User: An asparagine on one of this target's loops sits where a nanobody's framework and CDR2 meet. The target is a metallopeptidase family protein from unclassified Bacillota, possibly a single domain of it.

Target sequence: MKIDEFSDYVVYVSEKEIPPILLRDLNMGIHVSPKRLEDNEEKDYYIMGEYIQDELGNQVVLYYGSFQYFLEDEPLNIWHKEIMDTIKHELIHHIEAMAGQEDLSFQEDIEVLNRKKSKQKKSRN

Starting nanobody: QVQLQESGGGLVQPGGSLRLSCAASGTTISSNGMGWYRQAPGKERELVASINNVGIANYAESVEGRFTISRDNVKNTLYLQMNSLKPEDTAMYYCRDYFYDSWGQGTQVTVSS

The two are predicted to dock like this:
Amino acid sequence: MKIDEFSDYVVYVSEKEIPPILLRDLNMGIHVSPKRLEDNEEKDYYIMGEYIQDELGNQVVLYYGSFQYFLEDEPLNIWHKEIMDTIKHELIHHIEAMAGQEDLSFQEDIEVLNRKKSKQKKSRN
Amino acid sequence: QVQLQESGGGLVQPGGSLRLSCAASGTTISSNGMGWYRQAPGKERELVASINNVGIANYAESVEGRFTISRDNVKNTLYLQMNSLKPEDTAMYYCRDYFYDSWGQGTQVTVSS
């Protein structure tokens, strides 16, 4: 999937497949980044999406570079499923943050909200 | 390379209006989330308004009802219409492209009698 197609599908999901109540208080919305983002602490883990809550706003970011690295030439239905699953996963973190009120620390919220994927390949023989 | 250039700032009296522009190059903004931010001297930069890739806008409470974010896809330009300006709106205003996480250099808005 090319990045423009990826961005268009993220728009489609946000508008047509996600109930508006789940987007409440997501004031920066759902956005695409071209980056491939590797996990700092786990080798060969790539971050597909993040829920970010800071002074600049609340957002969900999907990392196209991570999707491209993980999915490569998989069929579009696999890309669509992974995009939807990633968006839903990050929105669960947003909903938990809004509902949790006082029991979660800011740092614990950030650590819980990151979505990760692993891609490992065995060497031949 | 993405470049964002703000313009339209200036000195205005309380109750006045300004329209800020953010001309983009190196990206087509029609599919990008974008936002306007501001920073007053000695304060943290804060979100003023954002617009997602489908045109849904969100506003800081302090500006809701007074400011309007919009875009012109033909001119590849993001706008902030600022009405009923107050002295507390005095700040450097920045546009941000969320796709590349790029910032403009800013345009000054000063609301003073």

How do they fit together?

Model: Every structure and binding effect here is computed from a model of the interface, and none is measured. Numbering is sequential along each chain, without an antibody scheme.

That asparagine is the target's Asn27. The binder's Leu47 and Asn58 lie against it, and Ser50 hydrogen-bonds to its backbone. In CDR2, Asn53 and Val54 meet the target's helical Val11. In CDR3, Tyr98 rests on the target's Met28 and His31, Phe99 on Ile3, Val32 and Pro34, and Tyr100 on Pro34. Framework residues Tyr37 and Arg45 touch the target's Leu56, while Glu44 sits near its like-charged Glu55. Each variant modifies the incumbent, the best design so far.

User: What do the binder replacements Asn52Ser and Phe99Leu do?

Model: They are predicted to impair binding, so the starting design stays. Asn52, in CDR2, has no steady contact to lose, whereas Phe99 spans the target's Ile3, Val32 and Pro34. Leucine may cover that nonpolar patch less fully, but the variant has no reliable pose to confirm it.

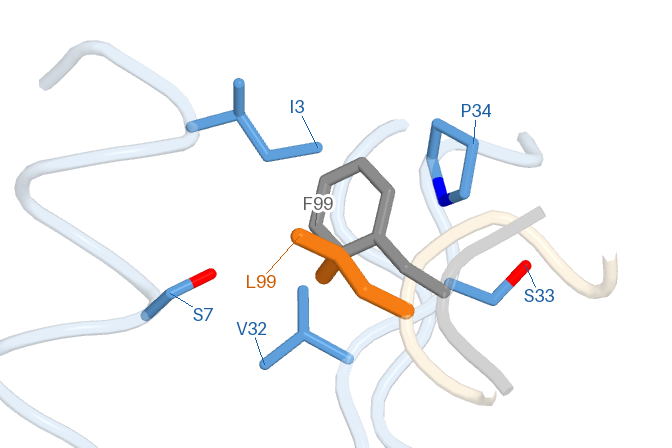
Phe99Leu near Ile3, Val32 and Pro34, with the old side chain gray, the new one orange and target residues blue. In every panel, a dashed line is a polar contact in that particular model; the text follows the consensus of the predictions, so the two can differ.

User: What about Asn58Thr with Tyr100Arg?

Model: Predicted affinity is far lower. The replacements put a branched side chain where Asn58 meets the target's Asn27, and a flexible cation where Tyr100's ring meets Pro34. Either could disturb the fit, and the model cannot place this variant with confidence.

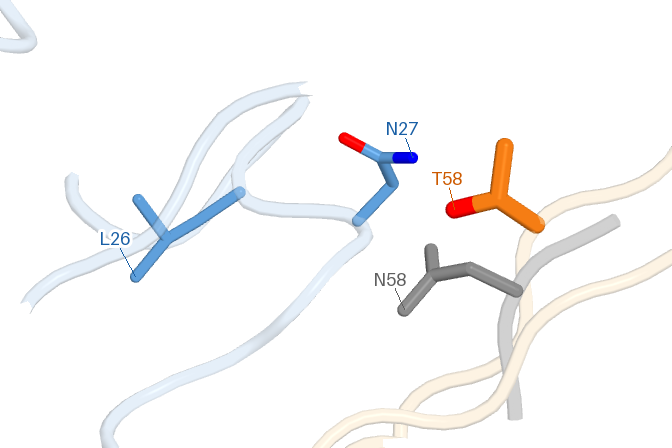
Asn58Thr beside the target's Leu26 and Asn27.

User: And Ser50Asp with Tyr100Ser?

Model: This variant is much less likely to bind, by the model, and its placement is uncertain. Aspartate brings a charge to where Ser50 hydrogen-bonds with the target's Asn27 backbone, and serine removes the ring resting on Pro34. Both are plausible costs.

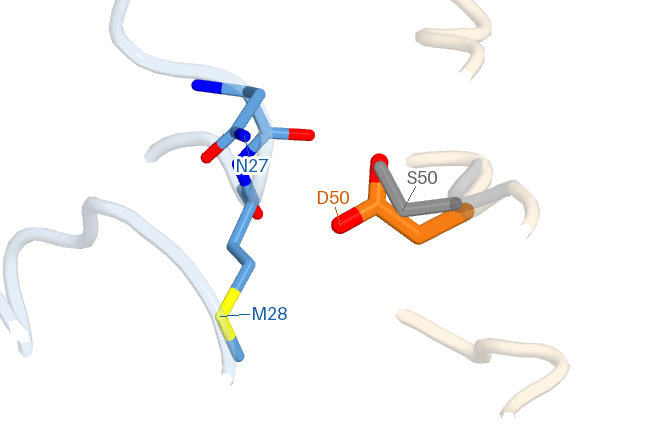
Ser50Asp near the target's Asn27 and Met28, with the variant laid onto the earlier design's pose.

User: How do Thr28Ser, Ser31Arg and Asn58Tyr fare?

Model: Together they are predicted to improve binding, and all three enter the incumbent. In CDR1, position 28 makes no steady contact before or after, but Arg31 forms a salt bridge with the target's Asp8 that serine could not. Tyr58 keeps the contact with Asn27, offering it a broad ring. The charge pair is an appealing explanation, though its share isn't isolated.

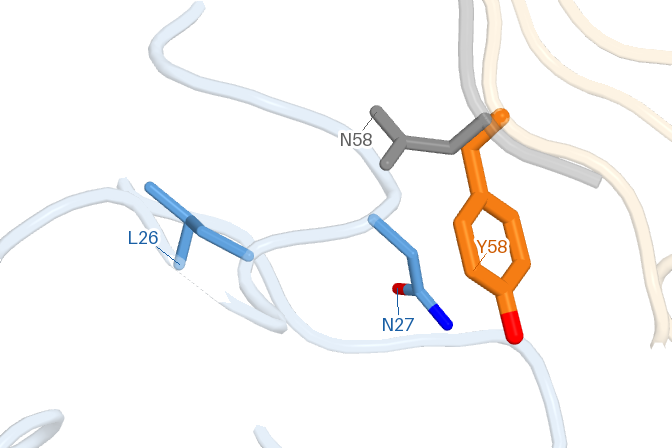
Asn58Tyr beside the target's Leu26 and Asn27.

User: What happens with Val54Trp and Phe99Met?

Model: Predicted affinity is far higher, and both replacements carry forward. In the incumbent, Val54 touches the target's Val11 and Glu15; tryptophan instead lies across Ser14, Glu15 and Leu23. Met99 keeps Ile3 and Val32 but gives up Pro34. Since position 99 loses contact, the large indole covering more helical surface seems the likelier source of the gain.

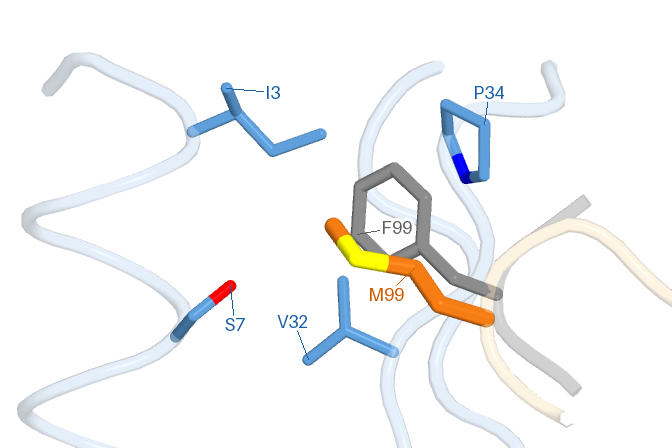
Phe99Met near the target's Ile3, Val32 and Pro34.

User: Suppose the binder takes Arg31Asn and Tyr98Ala.

Model: The pair is predicted to impair binding severely, and no dependable pose emerges. Neutral asparagine cannot reproduce Arg31's salt bridge to the target's Asp8. Tyr98 lies against Met28 and His31 and makes a backbone hydrogen bond to the latter; alanine could keep that bond in principle, but not the ring's packing.

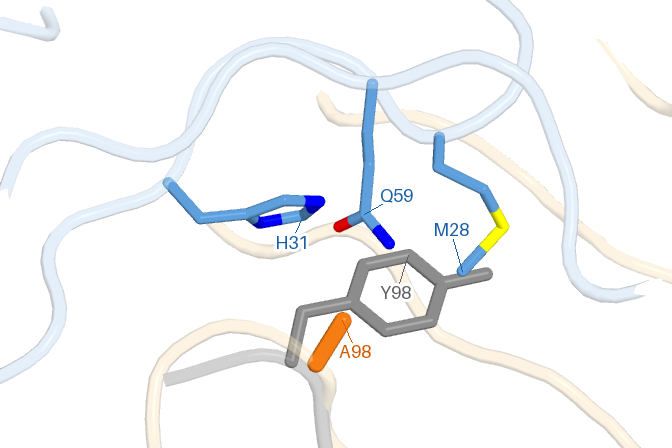
Tyr98Ala near the target's Met28, His31 and Gln59.

User: What of Asn52Phe with Met99Phe?

Model: The variant is more likely to bind, by the model, and becomes the incumbent. Asn52 only grazes the target's Gly29, while phenylalanine settles along Asn27, Met28 and Gly29. Glycine has no side chain, so a flat ring can approach its backbone closely. The restored Phe99 regains Pro34, and the binder's Trp54 now reaches Gly29 too. Either replacement, or both, could account for the gain.

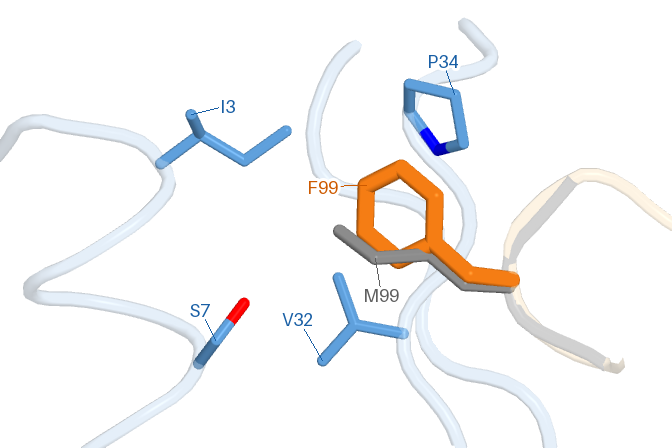
Met99Phe near the target's Ile3, Val32 and Pro34.

User: How about Phe52Asn, Tyr58His and Phe99Tyr?

Model: Predicted affinity is much lower, with no trustworthy pose. Position 52 loses the ring lying along the target's Asn27 to Gly29, position 58 offers Asn27 a smaller ring, and position 99 brings a hydroxyl to the nonpolar patch at Ile3 and Val32. Their effects cannot be separated.

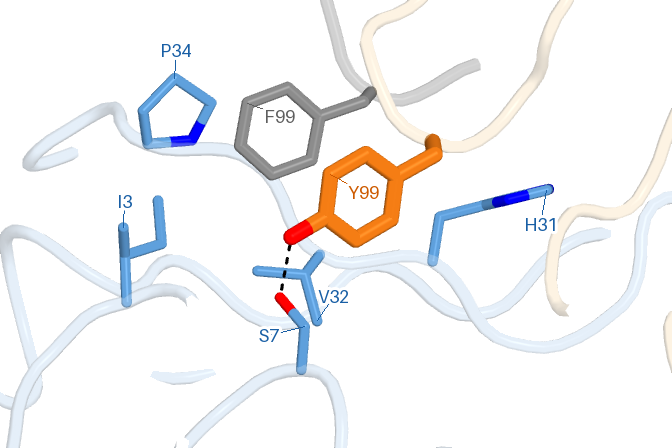
Phe99Tyr near the target's Ile3, His31, Val32 and Pro34.

User: And Phe52Leu with Phe99Tyr?

Model: These are predicted to impair binding greatly. Leu52 keeps the target's Met28 and Gly29 but misses Asn27, and Tyr99 keeps Ile3 and Val32 but misses Pro34. The binder's Tyr58 picks up Asp25, yet Arg31 stops packing against Asp4 and Trp54 against Glu15. Even conservative replacements appear to shift the wider fit.

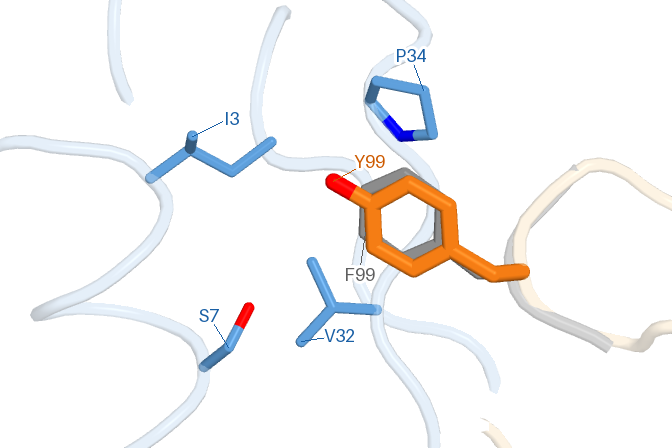
Phe99Tyr near the target's Ile3, Ser7, Val32 and Pro34.

User: What do Trp54Met and Phe99Thr give?

Model: A design less likely to bind, by the model. Trp54 in the incumbent covers the target's Ser14, Glu15, Leu23, Gly29 and Ile30; methionine touches only Val11 and Glu15, with a backbone hydrogen bond to Glu15. Thr99 trades the ring's packing for a hydrogen bond to Val32's backbone, and Phe52 loses Asn27. The new bonds apparently don't repay the lost coverage.

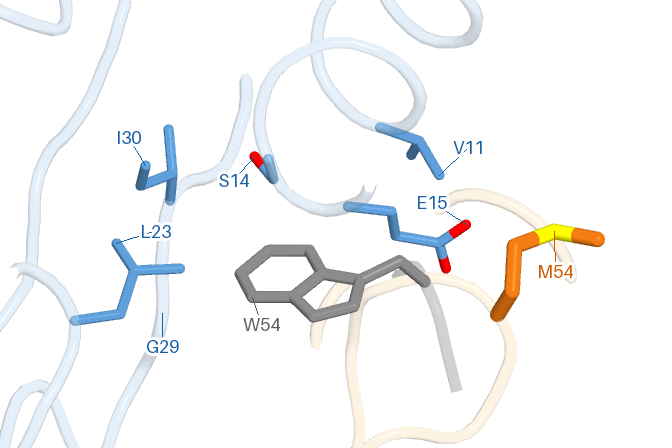
Trp54Met near the target's Val11, Ser14, Glu15, Leu23, Gly29 and Ile30.

User: What about Trp54Val with Phe99Glu?

Model: Here predicted affinity is far lower. Val54 makes no steady contact, and Glu99 retains only the target's Val32, placing a carboxylate by a nonpolar surface, which is usually costly. Arg31 also stops packing against Asp4. The binder's Glu44 is no longer close to the target's Glu55, but any relief from repulsion seems outweighed.

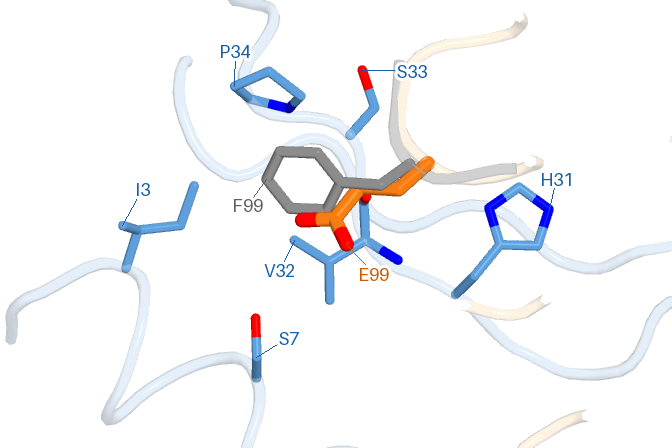
Phe99Glu near the target's Ile3, His31, Val32, Ser33 and Pro34.

User: How does the model treat Tyr58Lys with Phe99Pro?

Model: They are predicted to impair binding heavily. Lys58 merely brushes the target's Asn27, where tyrosine packs against it. Pro99 only skims His31 through Pro34 and no longer reaches Ile3, and Trp54 loses Gly29. Proline is short and constrains the backbone, so it may alter CDR3's shape as well as its coverage.

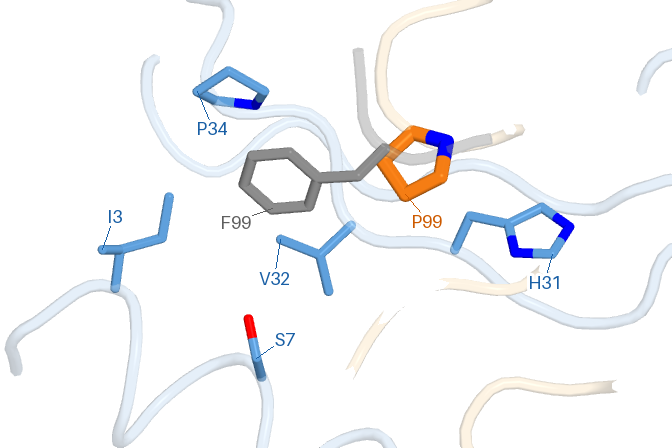
Phe99Pro near the target's Ile3, His31, Val32 and Pro34.

User: And Trp54Tyr with Tyr98Thr?

Model: By the model, that variant is far less likely to bind. Tyr54 meets the target's Val11 and Glu15 but misses Ser14, Leu23, Gly29 and Ile30, suggesting that an aromatic ring alone doesn't reproduce tryptophan's fit. Thr98 keeps His31 but loses Met28, which the framework's Leu47 now touches instead.

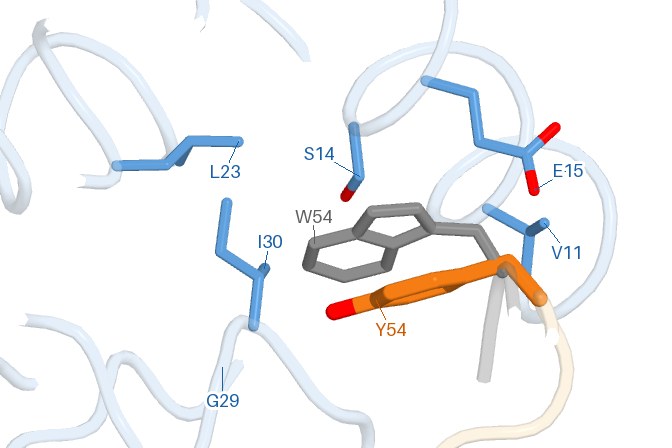
Trp54Tyr near the target's Val11, Ser14, Glu15, Leu23, Gly29 and Ile30.

User: What follows from Ser50Met and Tyr98Gln?

Model: Much lower predicted affinity, and an unresolved pose. Methionine is bulkier than Ser50 and has no hydroxyl to offer the target's Asn27 backbone. Glutamine lacks the flat face that Tyr98 presents to Met28 and His31. Either loss could be responsible.

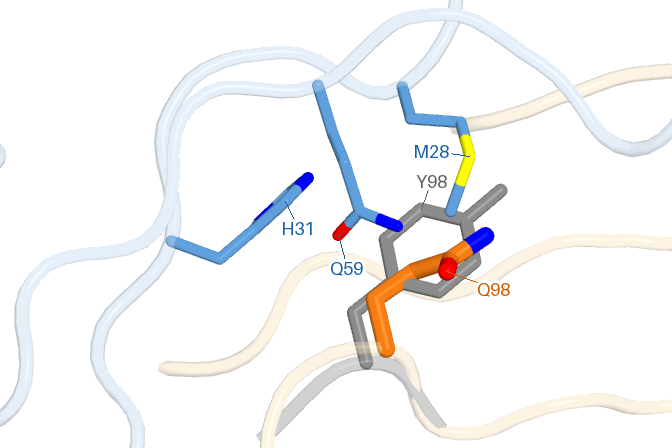
Tyr98Gln near the target's Met28, His31 and Gln59, with the variant laid onto the earlier design's pose.

User: What about Arg31Ser, Trp54Val and Tyr58Asn?

Model: These returns to starting residues are predicted to impair binding sharply. Ser31 gives up the incumbent's salt bridges to the target's Asp4 and Asp8, and Val54 hardly reaches Glu15. Asn58 still meets Asn27. Phe52, though unchanged, loses Asn27 and Met28, so its fit may depend on the larger side chains around it.

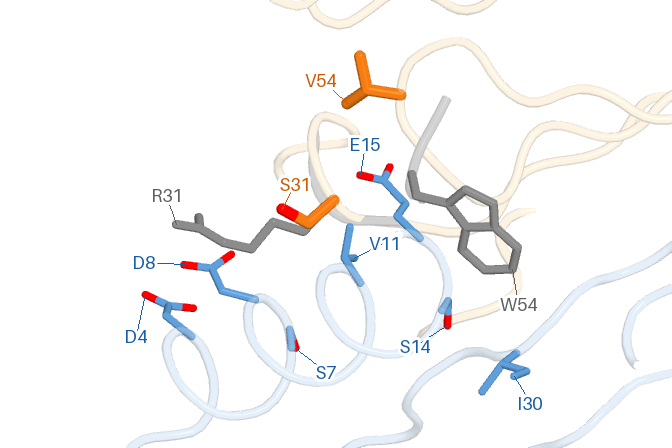
Trp54Val and Arg31Ser near the target's Asp4, Asp8, Val11, Ser14 and Glu15.

User: And Phe99Trp with Tyr100Lys?

Model: Predicted affinity is again far lower. Trp99 lies on the target's Ser33 and Pro34, leaving Ile3 and Val32, perhaps because it is too large to sit as phenylalanine does. Lys100 still touches Pro34, though without a ring. Elsewhere, Arg31 no longer packs against Asp4, nor Trp54 against Glu15.

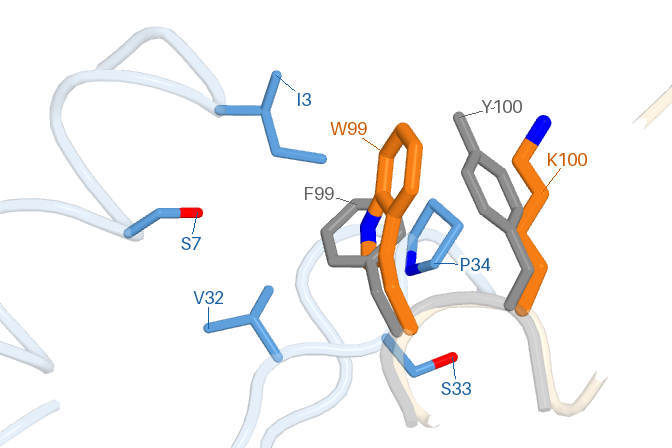
Phe99Trp and Tyr100Lys near the target's Ile3, Val32, Ser33 and Pro34.

User: Which design comes out best?

Model: The one carrying Thr28Ser, Ser31Arg, Asn52Phe, Val54Trp and Asn58Tyr, with Phe99 restored. Its predicted affinity is far higher than the starting design's, and its modelled interface is confident.

Final sequence: QVQLQESGGGLVQPGGSLRLSCAASGTSISRNGMGWYRQAPGKERELVASIFNWGIAYYAESVEGRFTISRDNVKNTLYLQMNSLKPEDTAMYYCRDYFYDSWGQGTQVTVSS

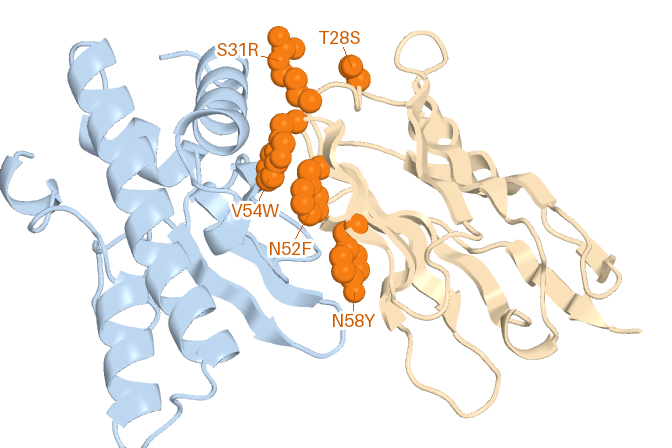
The whole final complex, with the target pale blue, the binder pale orange and the side chains that differ from the start as orange spheres.

User: So what does this target want from a binder?

Model: The predictions favor well-fitted aromatic side chains with a few polar anchors, although replacements come in groups and individual roles remain inferences.

In CDR2, they favor tryptophan at 54, reaching from the target's Ser14 and Glu15 to Leu23, Gly29 and Ile30. The target's Asn27 loop suits phenylalanine at 52, tyrosine at 58 and a small hydrogen-bonding serine at 50. In CDR1, arginine at 31 complements the target's Asp4 and Asp8.

In CDR3, they favor Tyr98 on the target's Met28 and His31, Phe99 across Ile3, Val32 and Pro34, and Tyr100 on Pro34. Methionine at 99 also appears in a favorable variant. The framework's contacts with the target's Leu56, through Tyr37, Arg45 and Trp103, remain untested.

The predictions argue against shrinking the side chains at 52, 54 or 98, losing the positive charge at 31 or the ring at 58 or 100, and adding bulk or charge at 50. At 99, they discourage polar or charged side chains, proline and the larger tryptophan.